Mutating a minibinder against a nucleotidyl transferase domain protein

A phenylalanine sits on a short helix, with a leucine on one side and an aspartate on the other. It marks our site on a polymerase nucleotidyl transferase domain-containing protein from Actinomycetota, which we approach with a 77-residue minibinder. Every structure here is a model, and every statement about binding comes from a calculation, with nothing measured.

The target sequence: MRRATITVPDELAHALDDFIAAQPARPSLTSVLEAALEAYLTQAPTGCTGRLAHVARARPRLVQAARDHGATRIGVFGSVAEGTDGTDSDVDLWVETSPGATLFDLAAMRAELEAVLGDRVDLVTLGGLDAAAREELIARSFVL

The starting binder: QIVEYSPRPDPNNRYPVAVVRDGEVEVERVTIREAEELFEENLTPEQRAEGARRARELLARYRAAGRPDEPFIVHLQ

This is the structural model for those sequences.
Amino acid sequence: MRRATITVPDELAHALDDFIAAQPARPSLTSVLEAALEAYLTQAPTGCTGRLAHVARARPRLVQAARDHGATRIGVFGSVAEGTDGTDSDVDLWVETSPGATLFDLAAMRAELEAVLGDRVDLVTLGGLDAAAREELIARSFVL
Amino acid sequence: QIVEYSPRPDPNNRYPVAVVRDGEVEVERVTIREAEELFEENLTPEQRAEGARRARELLARYRAAGRPDEPFIVHLQ
Repeated sequence: MRRATITVPDELAHALDDFIAAQPARPSLTSVLEAALEAYLTQAPTGCTGRLAHVARARPRLVQAARDHGATRIGVFGSVAEGTDGTDSDVDLWVETSPGATLFDLAAMRAELEAVLGDRVDLVTLGGLDAAAREELIARSFVL
Repeated sequence: QIVEYSPRPDPNNRYPVAVVRDGEVEVERVTIREAEELFEENLTPEQRAEGARRARELLARYRAAGRPDEPFIVHLQ
């Protein structure tokens, strides 16, 4: 095991604290940093940034786009969240919606999320899942 | 055309959509991406806005009646 110390800018430290507090699993700072490093280091040898990092940078715009179309929560799951994505993988996003959201709203939401990310988006809703399946999906996801 | 919507997807995250061809109704089960493609290919922006309004009104009516999961039809001309 290797120990290192880094200095994090105040703005980034605040964003990290907010991110951790929003996660239902309440992950440790260490676990979040390890996941971020692993995602970064598994990028193509050309030095491309991780797709999860791209999603994280777009978080404010993604949250706003989702809310504009009736979402109450949004998260990333699947291969991007687990760091196993290929170049052709879609970005899997889940949303929890308000009771008034229709299929028309969901279609518009997916299109705007795709425009924000500049990447293909697969959007799912939590409404079709039973409670156990919903809990499992969220636990394996990054809530935005 | 007649378009049927249900607010609740199946476990594979697919929604029922009714498509009318030659006077016959076919129900297709589509993802949200496929629904967006279907709307873009078959509806004008005006019809899409009307469909959104009607779907919201029907959903609100079904929810107020205690039937939030019942399918409903949005009829578009």

That phenylalanine is the target's Phe104. Its helix also carries Leu103, Leu106, Ala107 and Arg110, and nearby lie a loop from Pro99 to Thr102 and a strand from Val121 to Thr125. Every target residue we meet is numbered 90 or above, so lower numbers belong to the binder. Each mutant is built on the best design so far, which we call the baseline. Mutations come in pairs, so we can seldom say which partner is responsible.

1. With Arg33Leu + Glu36Leu, predicted affinity falls sharply. In the baseline's first helix, Arg33 forms salt bridges with the target's Asp90 and Asp122 and hydrogen-bonds to the Val121 backbone, while Glu36 pairs with Arg110. Leucine can do none of this, and the model finds no reliable way to dock the mutant. Losing these polar anchors is a plausible cause.

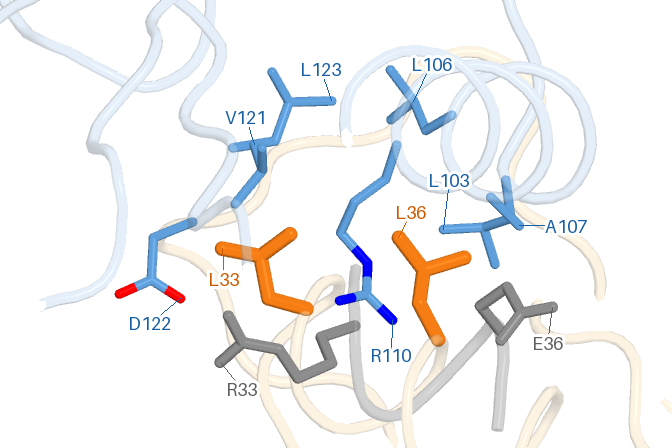
Arg33Leu + Glu36Leu near Arg110, Val121 and Asp122, with old side chains in gray, new ones in orange and target residues in blue. Only one of the repeated predictions is pictured each time, with dashes for its possible hydrogen bonds; only those that persist from model to model count as bonds in the text.

2. Tyr5Trp + Phe39His is strongly disfavored by the calculation. Tyr5, on the binder's first strand, rests against the target's Leu103, and Phe39, on the first helix, covers Leu103, Phe104 and Ala107. The mutant's placement is too uncertain to read contacts from. Tryptophan may be too bulky, or histidine too polar for this greasy patch.

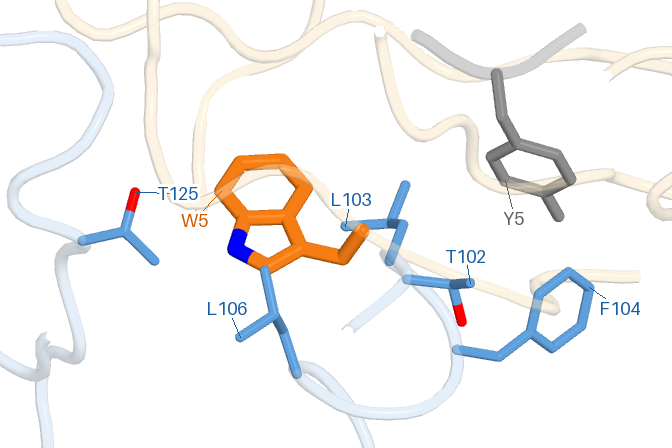
Tyr5Trp near Thr102, Leu103 and Phe104, with the mutant superimposed on the earlier design's pose.

3. Glu24Gln + Glu36Ser leaves predicted binding essentially unchanged, and we keep the baseline. Position 24, on the third strand, has no lasting contact with the target either way. Ser36 trades the salt bridge to Arg110 for a hydrogen bond and still touches Ala107, while Ile32 picks up Val124. The charge at 36 therefore looks dispensable.

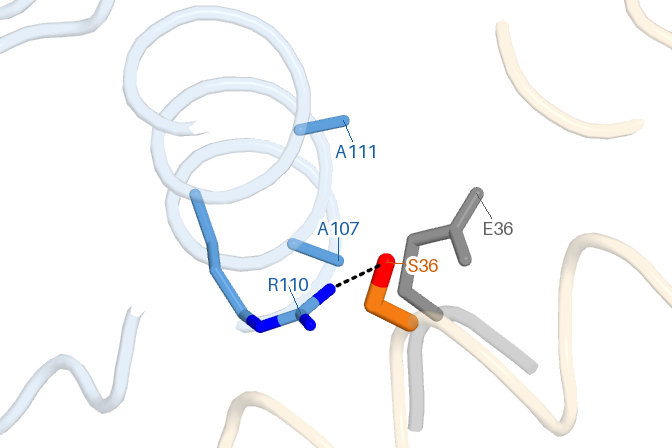
Glu36Ser beside the target's Ala107, Arg110 and Ala111.

4. Ala35Phe + Gly51His underperforms in silico by a wide margin. Phe35, in the first helix, reaches Phe104 as well as Leu103, and His51, in the second, leans on Phe104 where glycine only grazed it. But the binder shifts, and Phe39 loses Leu103 and Ala107. The added bulk seems to displace packing that is already there.

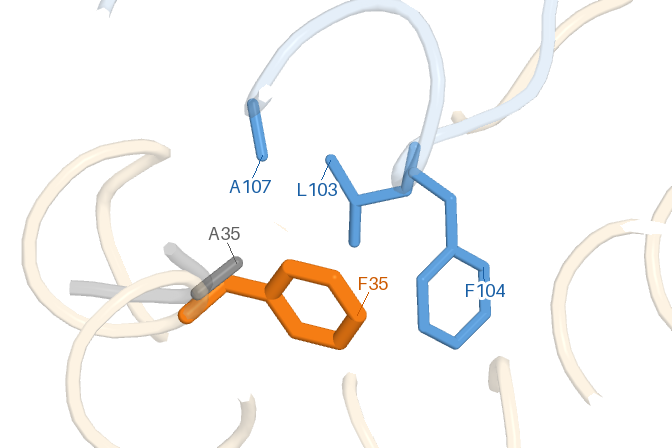
Ala35Phe with the target's Leu103, Phe104 and Ala107.

5. For Arg33Met + Phe39Tyr, predicted binding is far weaker. Methionine keeps much of arginine's length but cannot pair with the target's aspartates, and tyrosine brings a hydroxyl to a hydrophobic contact. No dependable docking emerges. Both positions have now been changed in earlier mutants that fare similarly, so either could be responsible.

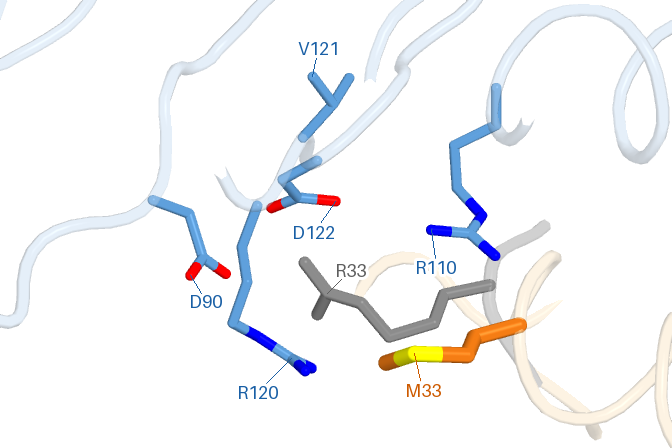
Arg33Met near the target's Asp90, Arg110, Arg120 and Asp122.

6. Predicted affinity decreases steeply with Leu43Trp + Gly51Ser. Leu43, in the loop after the first helix, and Gly51 hardly reach the target's Phe104, whereas both replacements press against it. Arg56 also gains Thr102. These added contacts do not explain the loss, though this is another poor result with a side chain at 51.

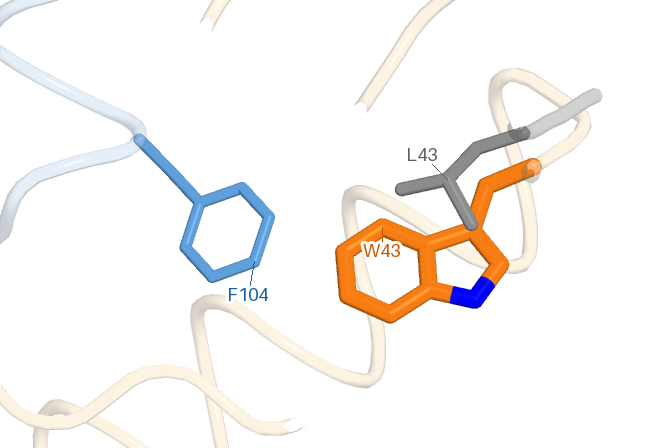
Leu43Trp next to the target's Phe104.

7. Pro9Asn + Ile32Leu is heavily disfavored by the calculation. The loop residue Pro9 lies against the target's Gly128, a contact asparagine gives up. In the first helix, Leu32 keeps Leu106 and Leu123 but loses Arg110. Arg33 gains a salt bridge to Glu114, yet Asn13 and Tyr15 lose their hydrogen bonds to Thr125. Either change may loosen the fit along the target's strand.

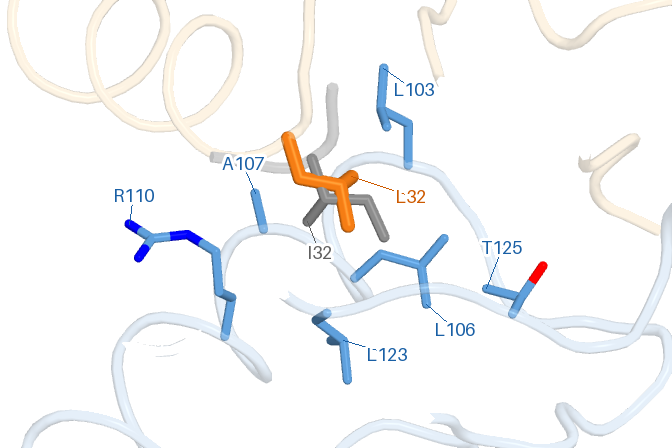
Ile32Leu among the target's Leu106, Arg110, Leu123 and Thr125.

8. Glu36Ala + Arg48Phe outperforms the baseline in silico. Ala36 keeps only the contact with the target's Ala107, letting go of Ala111 and the Arg110 salt bridge. In the second helix, Arg48 merely brushes the target, while Phe48 settles onto Phe104 and Ala108. Since shrinking 36 to serine was about neutral, the new hydrophobic packing is the likelier source of the gain. We carry both mutations forward.

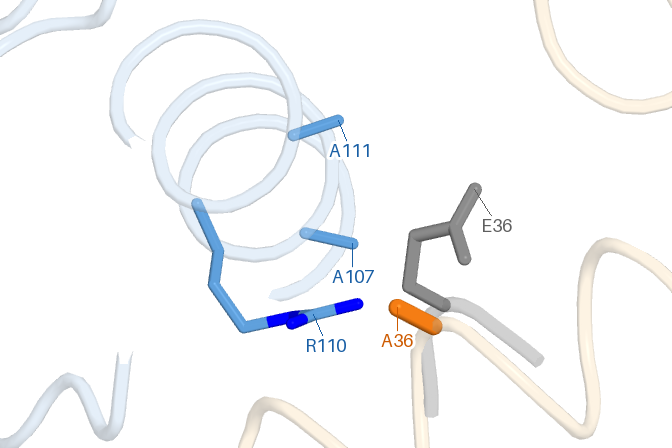
Glu36Ala facing the target's Ala107, Arg110 and Ala111.

9. With Tyr15Phe + Phe48Ile, predicted affinity falls. On the second strand, Phe15 still covers the target's Leu103 and Leu106, but without the hydroxyl it loses its link to Thr125. Ile48 loses Ala108 and only skims Phe104. Each mutation gives up contact, and the change at 48 suggests that being hydrophobic is not enough without a ring's reach.

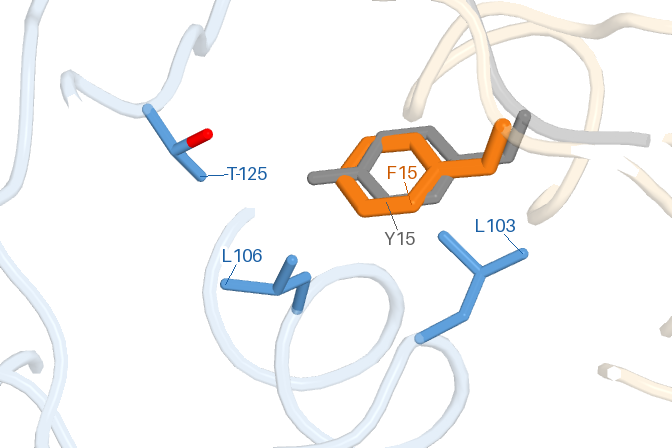
Tyr15Phe with the target's Leu103, Leu106 and Thr125.

10. Tyr5Glu + Phe48Tyr makes predicted binding much weaker. Tyr5 lies on the target's Thr102 and Leu103 in the baseline, but glutamate leaves both and only grazes Thr97 and Gly127. Tyr48 stays on Phe104 and hydrogen-bonds to the backbone of Phe104 and Ala108. Those bonds may be poor compensation for uncovering Leu103, or the hydroxyl may carry its own cost.

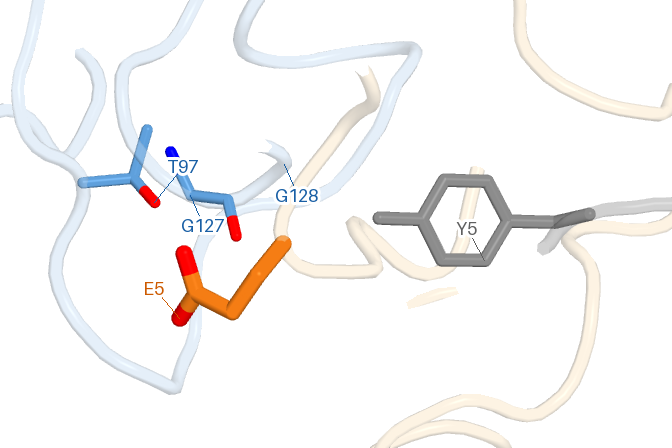
Tyr5Glu near Thr97, Gly127 and Gly128, with the old binder superimposed on the new pose.

11. Tyr15His + Val74Ile underperforms in silico. His15 holds on to the target's Leu103 but loses Leu106 and the hydrogen bond to Thr125. Position 74, on the fourth strand, touches Phe104 as either valine or isoleucine. The smaller, more polar ring at 15 is thus the more probable cause.

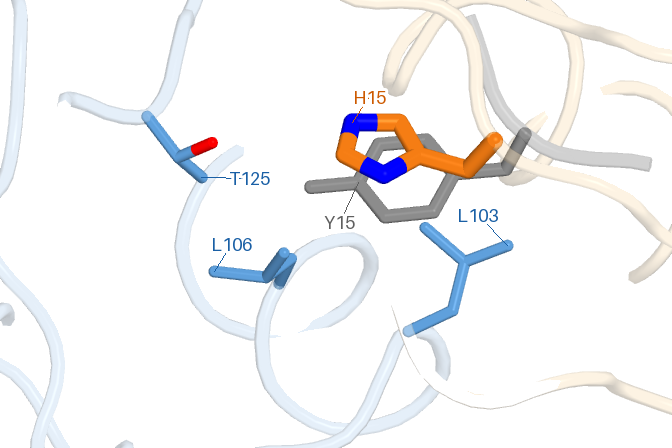
Tyr15His beside the target's Leu103, Leu106 and Thr125.

12. Predicted affinity falls a long way with Tyr15Ser + Ile32Tyr. Ser15, like histidine, touches only the target's Leu103. Tyr32 keeps Leu106 and reaches Leu103 and Thr125, which Tyr15 used to contact, but abandons Arg110 and Leu123. A ring supplied from position 32 apparently cannot stand in for the original pair.

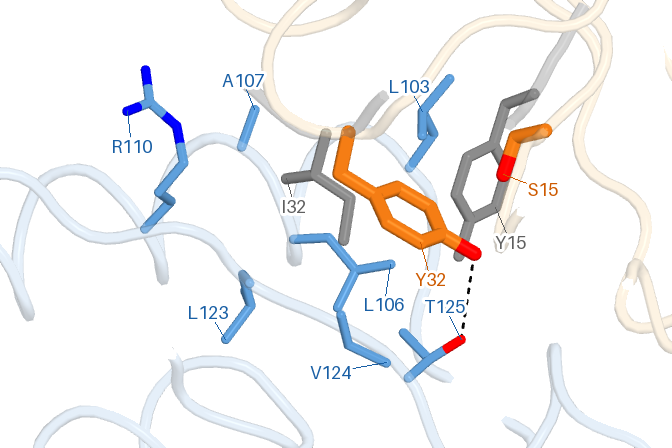
Tyr15Ser + Ile32Tyr around the target's Leu103, Leu106, Leu123 and Thr125.

13. The calculation strongly disfavors Ala35Leu + Ala55Glu. Leu35 touches the target's Leu103, just as alanine does. Glu55, in the second helix, keeps Thr102 and Phe104 and adds packing and a backbone hydrogen bond at Leu103. Arg56 and Arg63 gain contacts too, but Tyr5 loses Thr102, Phe39 loses Leu103, and Leu59 loses Gly100. These alanines probably occupy spaces too tight for larger residues.

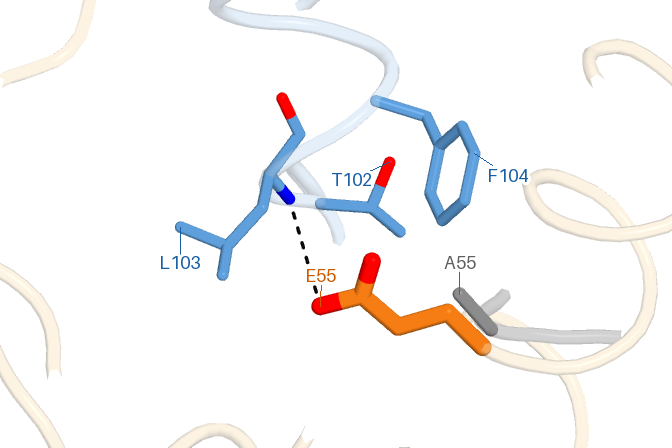
Ala55Glu against the target's Thr102, Leu103 and Phe104.

14. For Ala35Gln + Phe39Met, predicted affinity decreases. Gln35 still meets only the target's Leu103. Met39 retains Phe104 but loses Leu103 and Ala107, while Pro9 picks up Gly127. A flexible chain seems to cover this patch less well than a flat ring, although a larger residue at 35 again clouds the comparison.

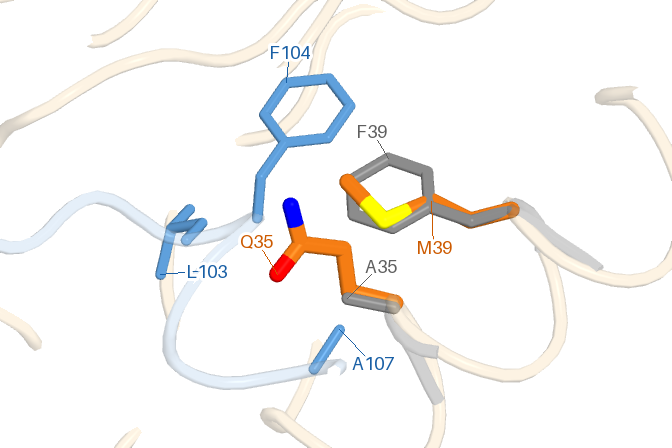
Ala35Gln + Phe39Met with the target's Leu103, Phe104 and Ala107.

15. With Val3Ile + Tyr15Trp, predicted binding is stronger. Position 3, on the first strand, stays clear of the target. Trp15 keeps Leu103 and Leu106 and replaces the hydrogen bond to Thr125 with packing, and Arg8 gains a hydrogen bond to the Gly127 backbone. Position 15 seems to need a ring that spans both leucines and reaches Thr125, with or without a hydrogen bond. Both mutations join the baseline.

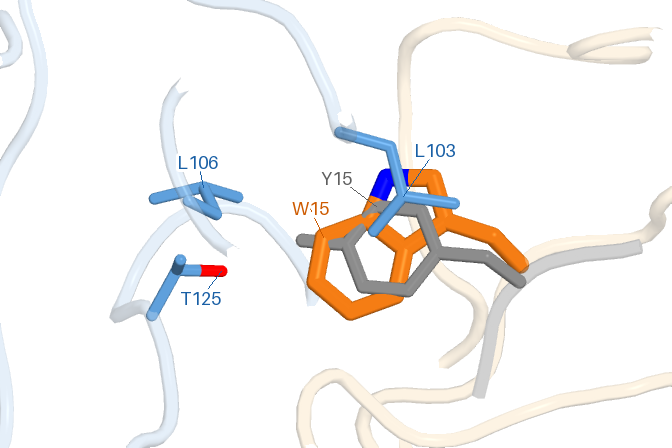
Tyr15Trp over the target's Leu103, Leu106 and Thr125.

16. Ile32Phe + Arg56Gln underperforms badly in silico. Phe32 gains the target's Leu103 but loses Arg110 and Val124. In the second helix, Gln56 exchanges a salt bridge with Asp105 for a hydrogen bond, and also contacts Thr102 and the Gly100 backbone. Val74 gains Phe104, but Arg8 loses its bond to Gly127. The missing charge may matter, as may the fit at 32, where every replacement so far loses Arg110.

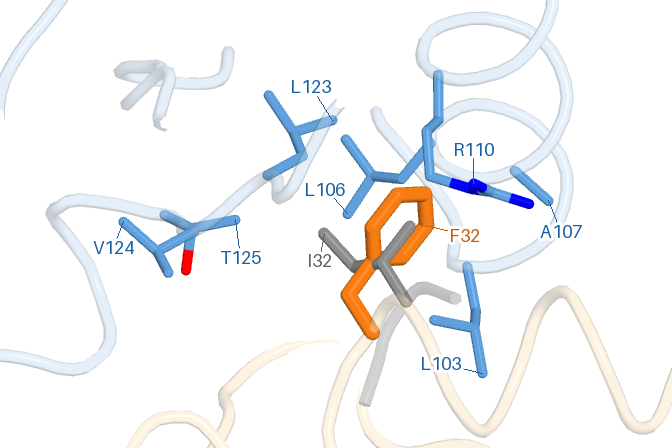
Ile32Phe among the target's Leu103, Leu106, Arg110 and Val124.

17. Predicted affinity rises with Asn42Ile + Leu59Gln. Position 42, in the first helix, makes no persistent target contact before or after. Leu59, in the second helix, rests on Gly100 and Thr102, while Gln59 keeps Thr102 and hydrogen-bonds to the backbone of Pro99 and Ala101. Tyr5 also gains Phe104, and Arg33 a salt bridge to Glu114. An amide plausibly suits this loop's exposed backbone better than leucine does. We keep both mutations.

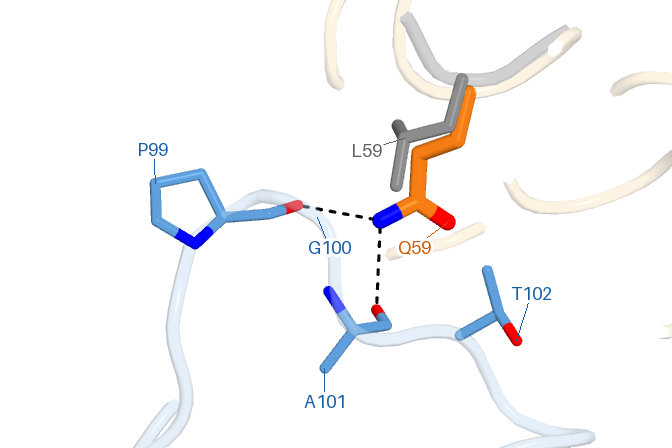
Leu59Gln along the target's loop of Pro99, Gly100, Ala101 and Thr102.

That last mutant is our best design overall, carrying Val3Ile + Tyr15Trp + Glu36Ala + Asn42Ile + Arg48Phe + Leu59Gln. Its predicted binding is far stronger than that of the starting binder, and its interface is modelled with confidence.

The final sequence: QIIEYSPRPDPNNRWPVAVVRDGEVEVERVTIREAAELFEEILTPEQFAEGARRARELQARYRAAGRPDEPFIVHLQ

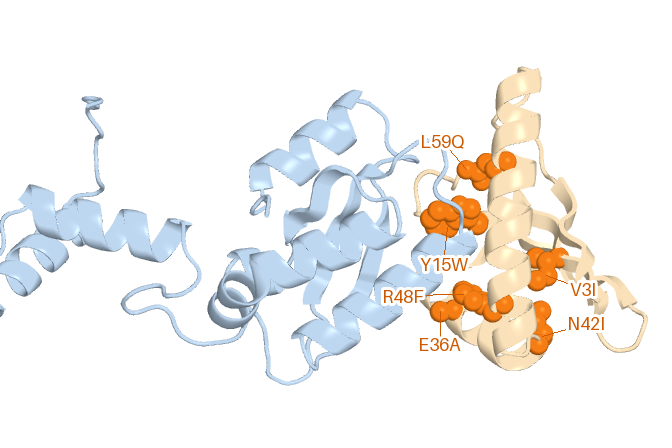
The final complex, with the target in pale blue, the binder in pale orange and side chains that differ from the start as orange spheres.

So what does this target want? At the center, the predictions favor aromatic cover for its Leu103 and Phe104, supplied by the binder's Tyr5, Phe39 and Phe48, with Trp15 extending across Leu106 and Thr125. They favor branched Ile32 against Leu106, Arg110, Leu123 and Val124, and small residues beside the target's helix: alanine at 35, 36 and 55, and glycine at 51.

At the rim, they favor polar groups with matching partners: Arg33 for the target's Asp90, Glu114 and Asp122, Arg56 for Asp105, and Gln59 for the backbone of Pro99 and Ala101. A salt bridge from position 36 to Arg110 appears unnecessary.

Bearing in mind that every mutation was tested with a partner, the predictions argue against enlarging 35, 51 or 55, shrinking the ring at 15, replacing Tyr5, Ile32 or Phe39, and removing the charge at 33 or 56. Extra contacts alone are a poor guide, especially when they come at the expense of existing packing.